# Nanobody substitutions against an HTH cro/C1-type protein

The target was an HTH cro/C1-type domain-containing protein from Paenibacillaceae.

Target sequence: MIMKFGAIMQACRERAGLSQEQMAERLHRTQSCISKIEKDKKVPDMSTFLLWVEATGAKDVAVAFLCGMDGISIMQNVMQFVGG

Starting nanobody (VHH), numbered sequentially along the chain: EVQLVESGGGLVQAGESLRLSCAASGSTSSIYLWGWYRQPPGKQREGVAAIGWLGTTSYAESVKGRFAISKANAKNTVYLQMNSLRPEDTAVYYCKVDSGSGSYWGQGTQVTVSS

Backbone model:
């Protein structure tokens, strides 16, 4: 199964210590929009995904994505900081 | 350990333009997000524009098409070009950065738009 980006985006936000409201404020979106994206109820466009990764300081995810890594590989890299 | 200095504010008439600058100094290599915020009189501070280290931008709906954020990496400076100014844009404008060592705010610069 192809990993959906909602989990990666939520992991980035939580790793950065940001609430959904704080994330929404940085991206100029509503908290509801952030929640829907994290639950895969709304598909983010490329600019939203990139700014999300930038706003959470997730340079490892940004580099992996730009280098063509798939979502599973990206999530595995993010999960190593959570002890998993 | 990052210091921010805003400049470029002032009094202008509706329809005119201003360009705000925010010069960063200190440990600037770890900055990953630059933002402009504003606090209108008697209102809560609100986000205006943001730019990430890859150059991705975002804007509040109220300023889209009129304001443009940019950065000059060689100068460690972020800009906010404000065109077609309206009295509702009157506020103290703040620069903010998010970095690996924390978030930092500038002192703010007053922008006043008269009709």
């Amino acid at each position: 199964m192809i990993m959906k980006f909602g989990a990666i985006m939520q992991a980035c936000r939580e790793r950065a210590g940001l609430s959904q409201e704080q994330m929404a404020e940085r991206l100029h979106r509503t908290q509801s929009c952030i929640s829907k994206i994290e639950k895969d109820k709304k598909v983010p466009d490329m600019s939203t995904f990139l700014l999300w990764v930038e706003a959470t300081g997730a340079k490892d995810v940004a580099v992996a994505f730009l280098c063509g890594m798939d979502g599973i590989s990206i999530m595995q890299n993010v999960m190593q900081f959570v002890g998993g | 350990e990052v210091q921010l200095v805003e400049s470029g504010g002032g009094l202008v008439q509706a329809g005119e333009s201003l360009r705000l600058s925010c010069a960063a100094s200190g440990s600037t290599s770890s900055i990953y997000l630059w933002g402009w915020y504003r606090q209108p009189p008697g209102k809560q501070r609100e986000g205006v524009a943001a730019i990430g280290w890859l150059g991705t931008t975002s804007y509040a709906e109220s300023v889209k098409g009129r304001f443009a954020i940019s950065k000059a990496n060689a100068k460690n400076t972020v800009y906010l070009q404000m065109n077609s100014l309206r009295p509702e844009d009157t506020a103290v404008y703040y620069c903010k950065v998010d970095s690996g060592s924390g978030s930092y705010w500038g002192q703010g610069t007053q922008v006043t738009v008269s009709s």

All structures here were computed, and the binding outcomes were judged from those predicted interfaces rather than measured.

## Design 1: Y59R

For the binder carrying Y59R, predicted association with the target was favored over the starting design. This CDR2 position only grazed target H28, whether as tyrosine or arginine, so the contacts did not explain the gain. The variant became the incumbent, the best design so far and the basis for the next substitution.

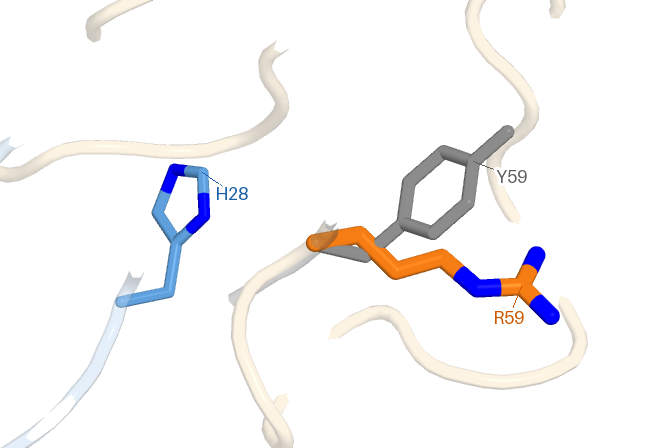
Y59R beside target H28, with the old side chain in gray, the new one in orange and target residues in blue. Each close-up shows one of several predicted models, with close polar atoms joined by dashes; some don't hold up in repeat predictions, and the text doesn't count them.

## Design 2: L33F

The L33F variant was predicted to bind better than the incumbent. In CDR1, leucine had packed against target R26 and A55. Phenylalanine kept both and reached target L51 and E54 as well, while binder S58 also came to rest against L51. The broader ring probably filled the space between these helical residues more completely. L33F was carried forward.

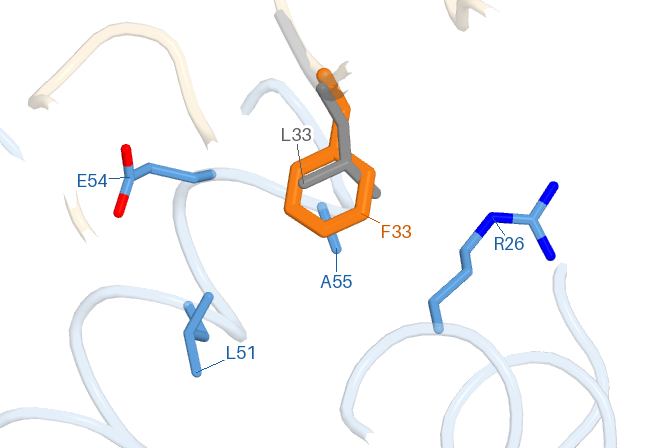
L33F with target R26, L51, E54 and A55.

## Design 3: W53S and S103D

W53S and S103D together likely made a far poorer binder than the incumbent. The CDR2 tryptophan had lain against target V53, E54, G57, K59 and A62, with a backbone hydrogen bond to E54, whereas S103 in CDR3 had only brushed target R26. The variant could not be placed reliably on the target. Losing the large ring was the obvious suspect, but this pair alone could not apportion the blame.

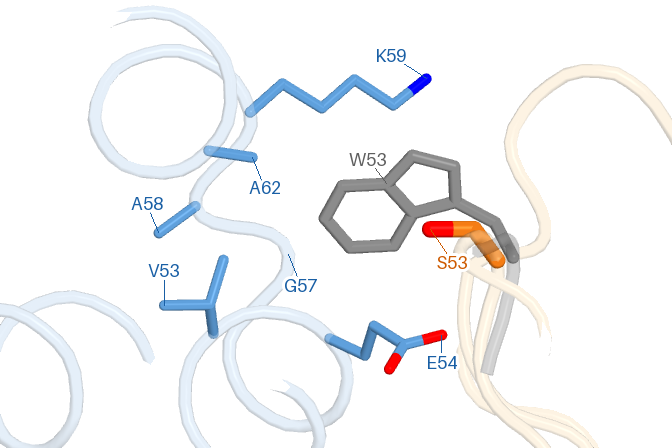
W53S, laid onto the incumbent's pose, with target V53, E54, G57, K59 and A62.

## Design 4: L54F

In the L54F variant, the modelled interaction was greatly weakened. Like leucine, phenylalanine at this CDR2 position packed against target E54 and made a backbone hydrogen bond to it. It also reached target A62, but binder W53 lost its own contact there. The extra bulk may have disturbed the fit of the loop, and the incumbent stayed.

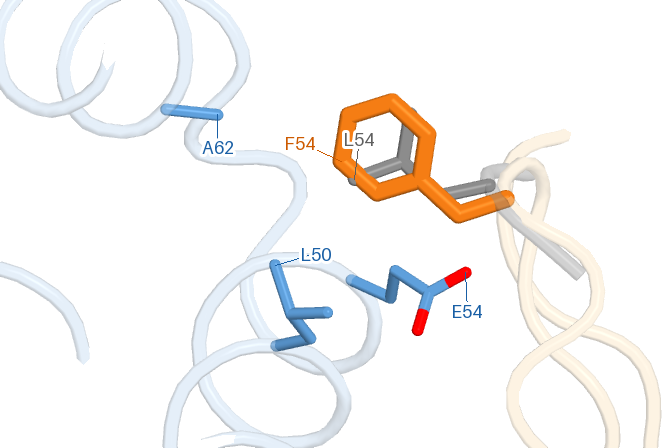
L54F with target L50, E54 and A62.

## Design 5: W53S

Swapping in W53S alone was expected to leave a much weaker binder. Again no reliable pose emerged, so this substitution was enough for a large loss without S103D. Serine could in principle make the same backbone hydrogen bond, which suggested that the indole's broad contact, from target V53 to A62, was what mattered.

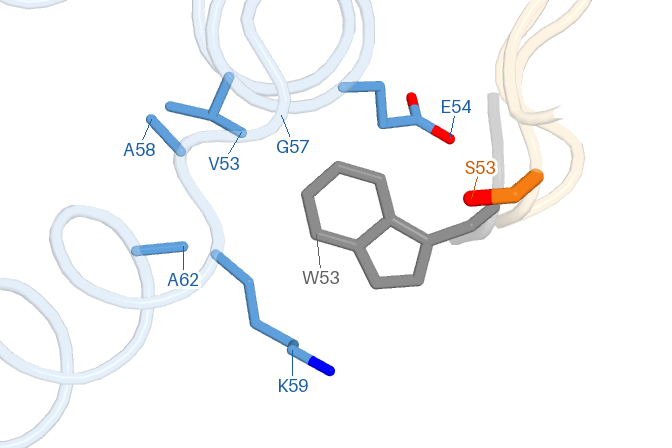
W53S with target V53, E54, G57, K59 and A62.

## Design 6: T56S

T56S was a setback for predicted binding. The CDR2 threonine had hydrogen-bonded to target E54 while packing against S47, L50 and L51. Serine kept that bond and added one through the backbone, but of the three packing partners it held only L51. Binder Y32 also lost target A55, and binder S58 lost L51. Threonine's methyl group apparently supplied a fit that another hydrogen bond could not replace.

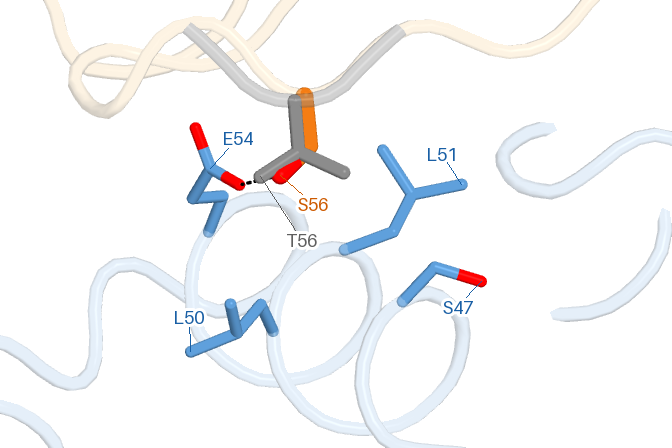
T56S with target S47, L50, L51 and E54.

## Design 7: G55S and T56Y

With G55S and T56Y in CDR2, computed association was disfavored relative to the incumbent. Serine preserved glycine's backbone hydrogen bond to target E54. Tyrosine still packed against target S47, L50 and L51 and now leaned on E54, but threonine's hydrogen bond to it was gone. Binder S58 gained packing with target H28 and lost L51, and binder Y32 again lost A55. Threonine may have suited the site by combining packing with a well-placed hydroxyl, although G55S could have contributed to the loss.

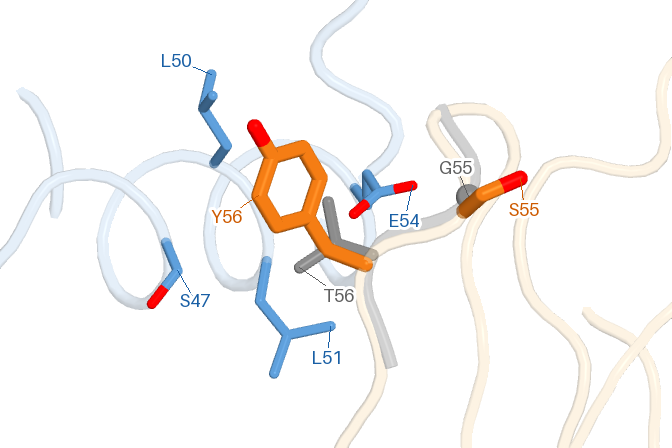
T56Y and G55S with target S47, L50, L51 and E54.

## Design 8: Y32K

The Y32K variant was predicted to bind far worse. The CDR1 tyrosine had covered target A55, T56 and G57, where a helix ends in a loop. Lysine made only glancing contact with target E54 and G57 and formed no salt bridge. A new hydrogen bond from binder S58 to target R29 did not compensate. A flexible chain seemed a poor substitute for a flat ring on this surface.

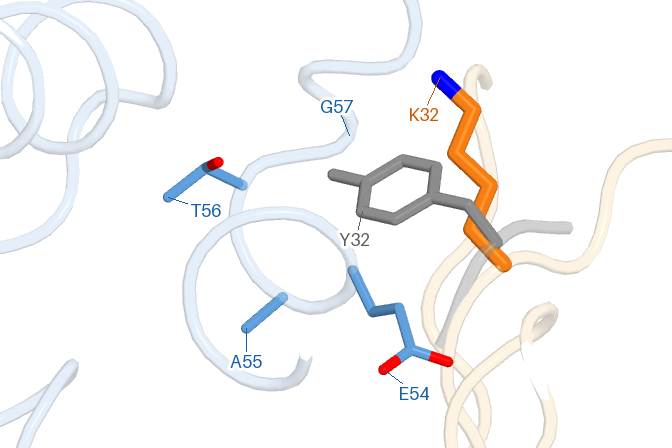
Y32K with target E54, A55, T56 and G57.

## Design 9: L54W

L54W likely gave a much poorer binder than the incumbent. Tryptophan kept the backbone hydrogen bond to target E54 but traded leucine's packing on that residue for L50, A62 and L66. These hydrophobic contacts looked attractive, and this time binder W53 kept A62, so the contacts offered no clear cause. As with phenylalanine, the ring may have been too bulky for the position.

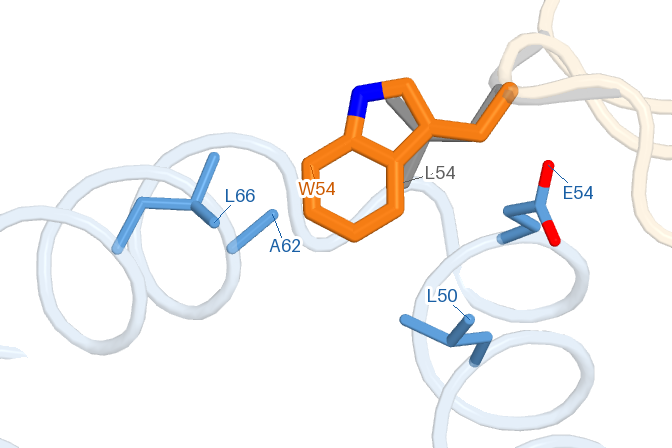
L54W with target L50, E54, A62 and L66.

## Design 10: Y32N and G52R

In the variant with Y32N and G52R, the predicted interaction was severely weakened, and no dependable pose was found. Asparagine removed the ring that had rested on target A55, T56 and G57. Arginine put a long, charged chain where a CDR2 glycine had just skimmed target E54. Either change could have been responsible.

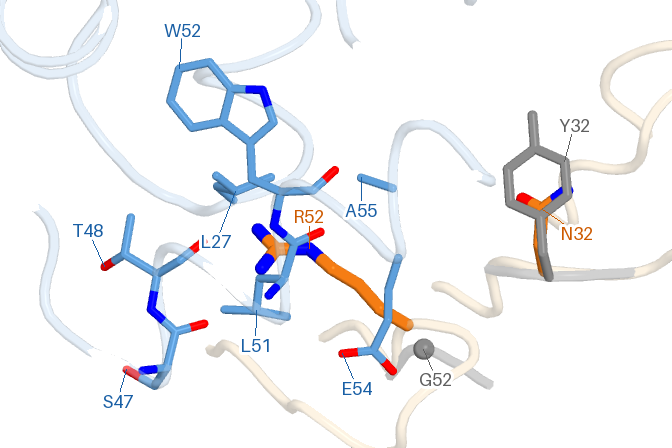
Y32N and G52R, laid onto the incumbent's pose, with nearby target residues including L27, L51, E54 and A55.

## Design 11: G52N

Swapping in G52N by itself was expected to leave a far weaker binder. Like the variant containing G52R, it had no convincing position on the target. Glycine's slight contact with target E54 therefore understated its importance. It probably left room for the target helix, or allowed a backbone conformation that CDR2 needed.

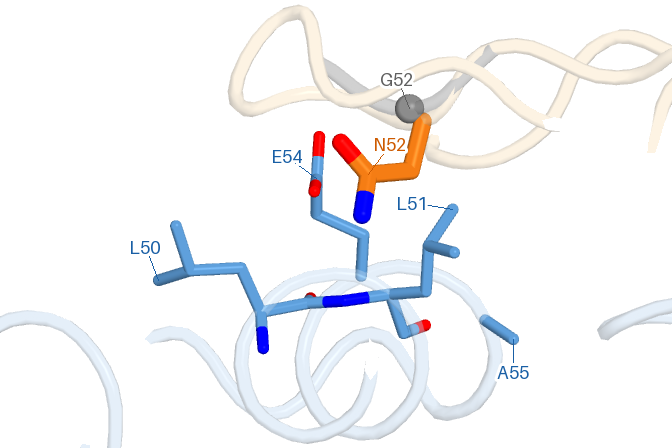
G52N, laid onto the incumbent's pose, with target L50, L51, E54 and A55.

## Design 12: Y32H and S103V

Introduced together, Y32H and S103V improved predicted binding. Histidine gave up tyrosine's contact with target A55, kept the packing on target T56 and G57, and added hydrogen bonds to the backbone of E54 and G57. Its ring nitrogens plausibly suited the exposed backbone at the end of the helix. Valine, like serine, hardly reached target R26, and elsewhere binder K96 gained a salt bridge with target E25. This comparison did not separate the two substitutions, and both passed into the new incumbent.

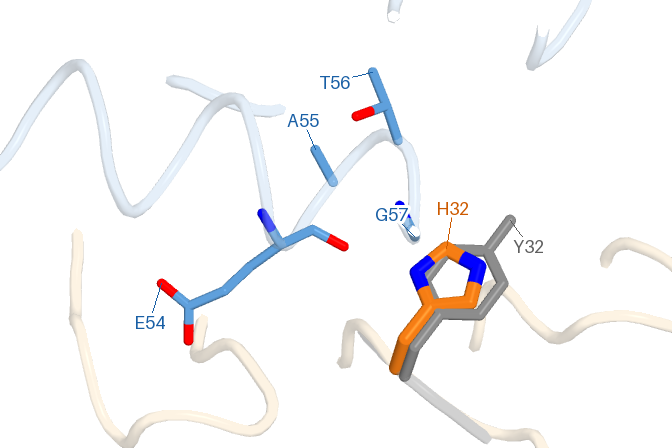
Y32H with target E54, A55, T56 and G57.

## Design 13: D98T

For the binder carrying D98T, modelled association was strongly disfavored. The CDR3 aspartate had formed a salt bridge with target R26, and with neutral threonine no reliable complex was obtained. Binder K96 also sat near R26, so the aspartate may have both anchored the arginine and eased the repulsion between the two positive charges.

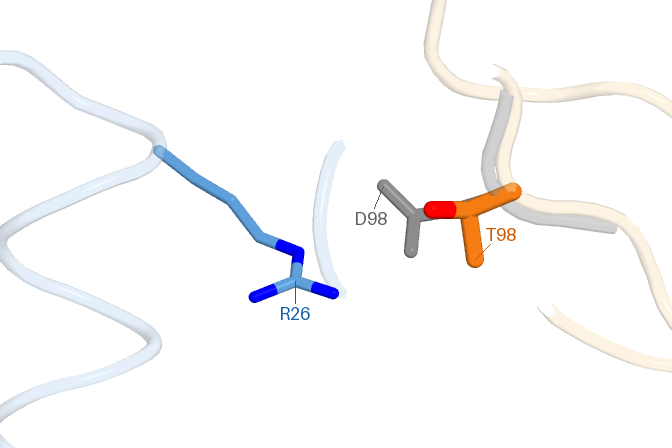
D98T, laid onto the incumbent's pose, with target R26.

## Design 14: L54Y

The L54Y variant was computed to bind far worse than the incumbent. Tyrosine reproduced leucine's packing and backbone hydrogen bond with target E54, while binder W53 lost target A62. All three aromatics tried here had fared badly, and tryptophan had done so without that lost contact. A general intolerance of large rings was thus the simpler inference.

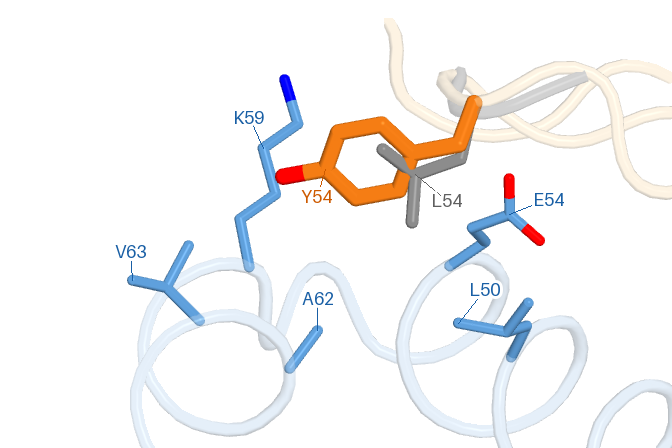
L54Y with target L50, E54, K59, A62 and V63.

## Design 15: W53L

W53L likely made a far poorer binder. In this incumbent the tryptophan packed against target E54, K59 and A62, and with leucine the nanobody could not be placed with any confidence. Hydrophobicity alone was evidently not enough, and the site seemed to need the indole's size and flat shape.

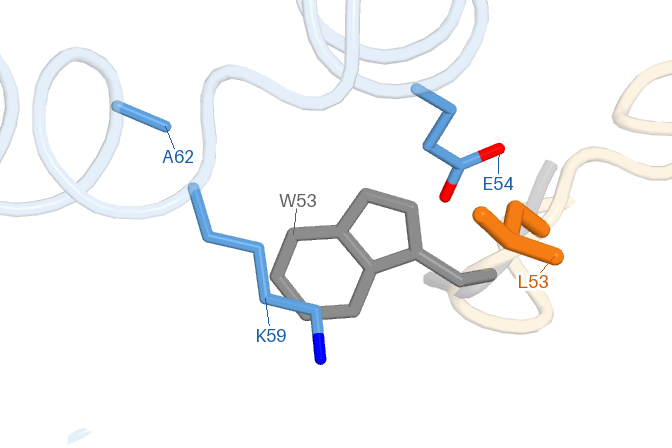
W53L with target E54, K59 and A62.

## Design 16: W53K and D98Y

With W53K and D98Y, the predicted interaction was greatly weakened. The pair removed both the ring lying against target E54, K59 and A62 and the charge paired with target R26, and no trustworthy pose remained. Other replacements at each position had already been damaging on their own, so neither could be singled out.

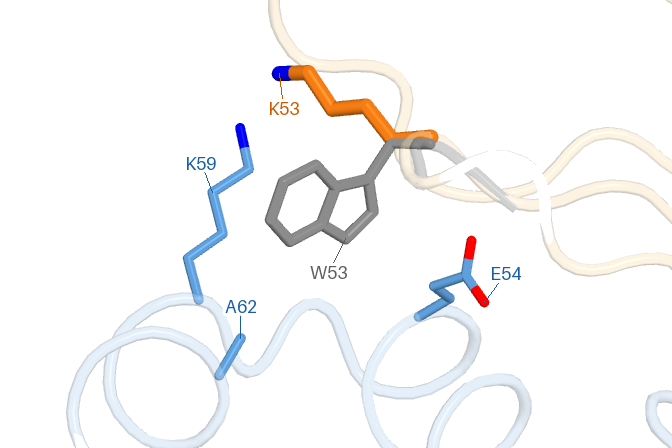
W53K, laid onto the incumbent's pose, with target E54, K59 and A62.

## Design 17: S58L

Swapping in S58L was expected to leave a much weaker binder. This CDR2 serine had hydrogen-bonded to target H28 and the backbone of L27, while also touching L51. The leucine variant yielded no credible pose. Leucine has no hydroxyl to offer and may also have crowded this polar junction between helix and loop.

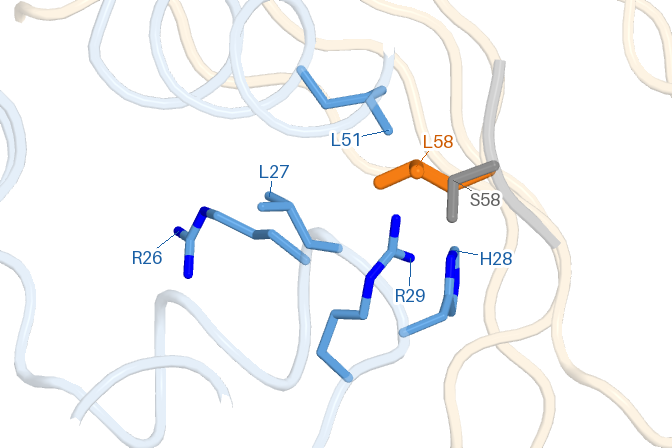
S58L, laid onto the incumbent's pose, with target R26, L27, H28, R29 and L51.

## Design 18: H32Y

The reversion H32Y was a setback for predicted binding. Tyrosine still packed against target T56 and G57, but histidine's hydrogen bonds to the backbone of E54 and G57 disappeared, as did the salt bridge from binder K96 to target E25. Because binder V103 stayed in place, this showed that histidine itself was preferred, probably for those polar contacts. The incumbent kept H32.

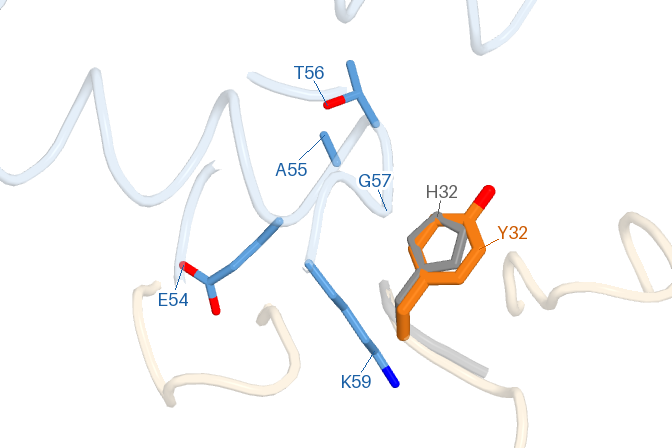
H32Y with target E54, A55, T56, G57 and K59.

## Design 19: F33D

For the binder carrying F33D, predicted association was heavily disfavored. Phenylalanine had packed against target R26, L51, E54 and A55, and aspartate left the pose unresolved. Although R26 might have offered a salt bridge, the substitution removed a large nonpolar surface and probably put a negative charge near target E54. With leucine also behind phenylalanine, the site appeared to reward hydrophobic bulk.

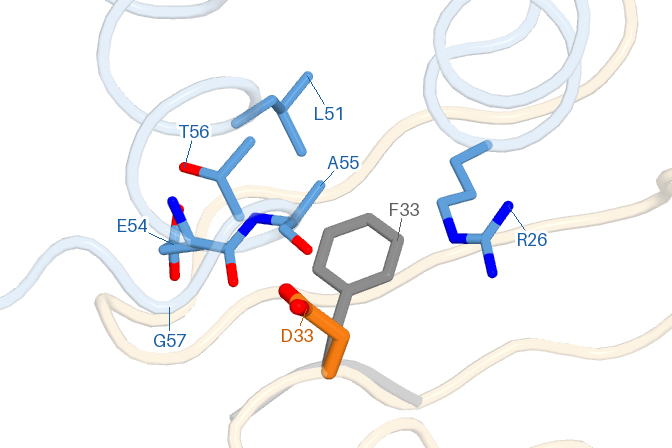
F33D, laid onto the incumbent's pose, with target R26, L51, E54, A55, T56 and G57.

## The final design

The best design overall was design 12, which carried Y32H, L33F, Y59R and S103V. It had a confidently modelled interface and was predicted to bind far better than the starting nanobody.

Final sequence: EVQLVESGGGLVQAGESLRLSCAASGSTSSIHFWGWYRQPPGKQREGVAAIGWLGTTSRAESVKGRFAISKANAKNTVYLQMNSLRPEDTAVYYCKVDSGSGVYWGQGTQVTVSS

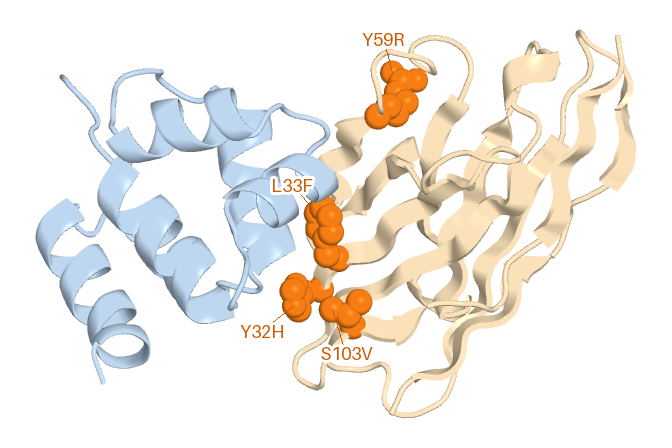
The final complex, with the target in pale blue, the binder in pale orange and side chains that differ from the start as orange spheres.

## What this target wants from a binder

The predictions favored rings at three binder positions: W53 against target E54, K59 and A62; F33 across target R26, L51, E54 and A55; and H32 at the helix end, where it could both pack and hydrogen-bond to the target's backbone.

Around target E54 and L51, they favored a compact CDR2. That meant glycine at binder position 52, leucine rather than an aromatic at 54, threonine at 56 for both its methyl and its hydroxyl, and serine at 58 to engage target L27 and H28.

At target R26 they favored the negative charge of binder D98. Binder K96 and framework Y37 engaged target E25, though neither was varied. Arginine was preferred to tyrosine at binder position 59 for no visible reason, and the contribution of V103 remained unknown.

The changes to avoid, on these predictions, were shrinking binder W53, enlarging G52, L54 or S58, neutralizing D98, and replacing the rings at 32 or 33 with charged side chains.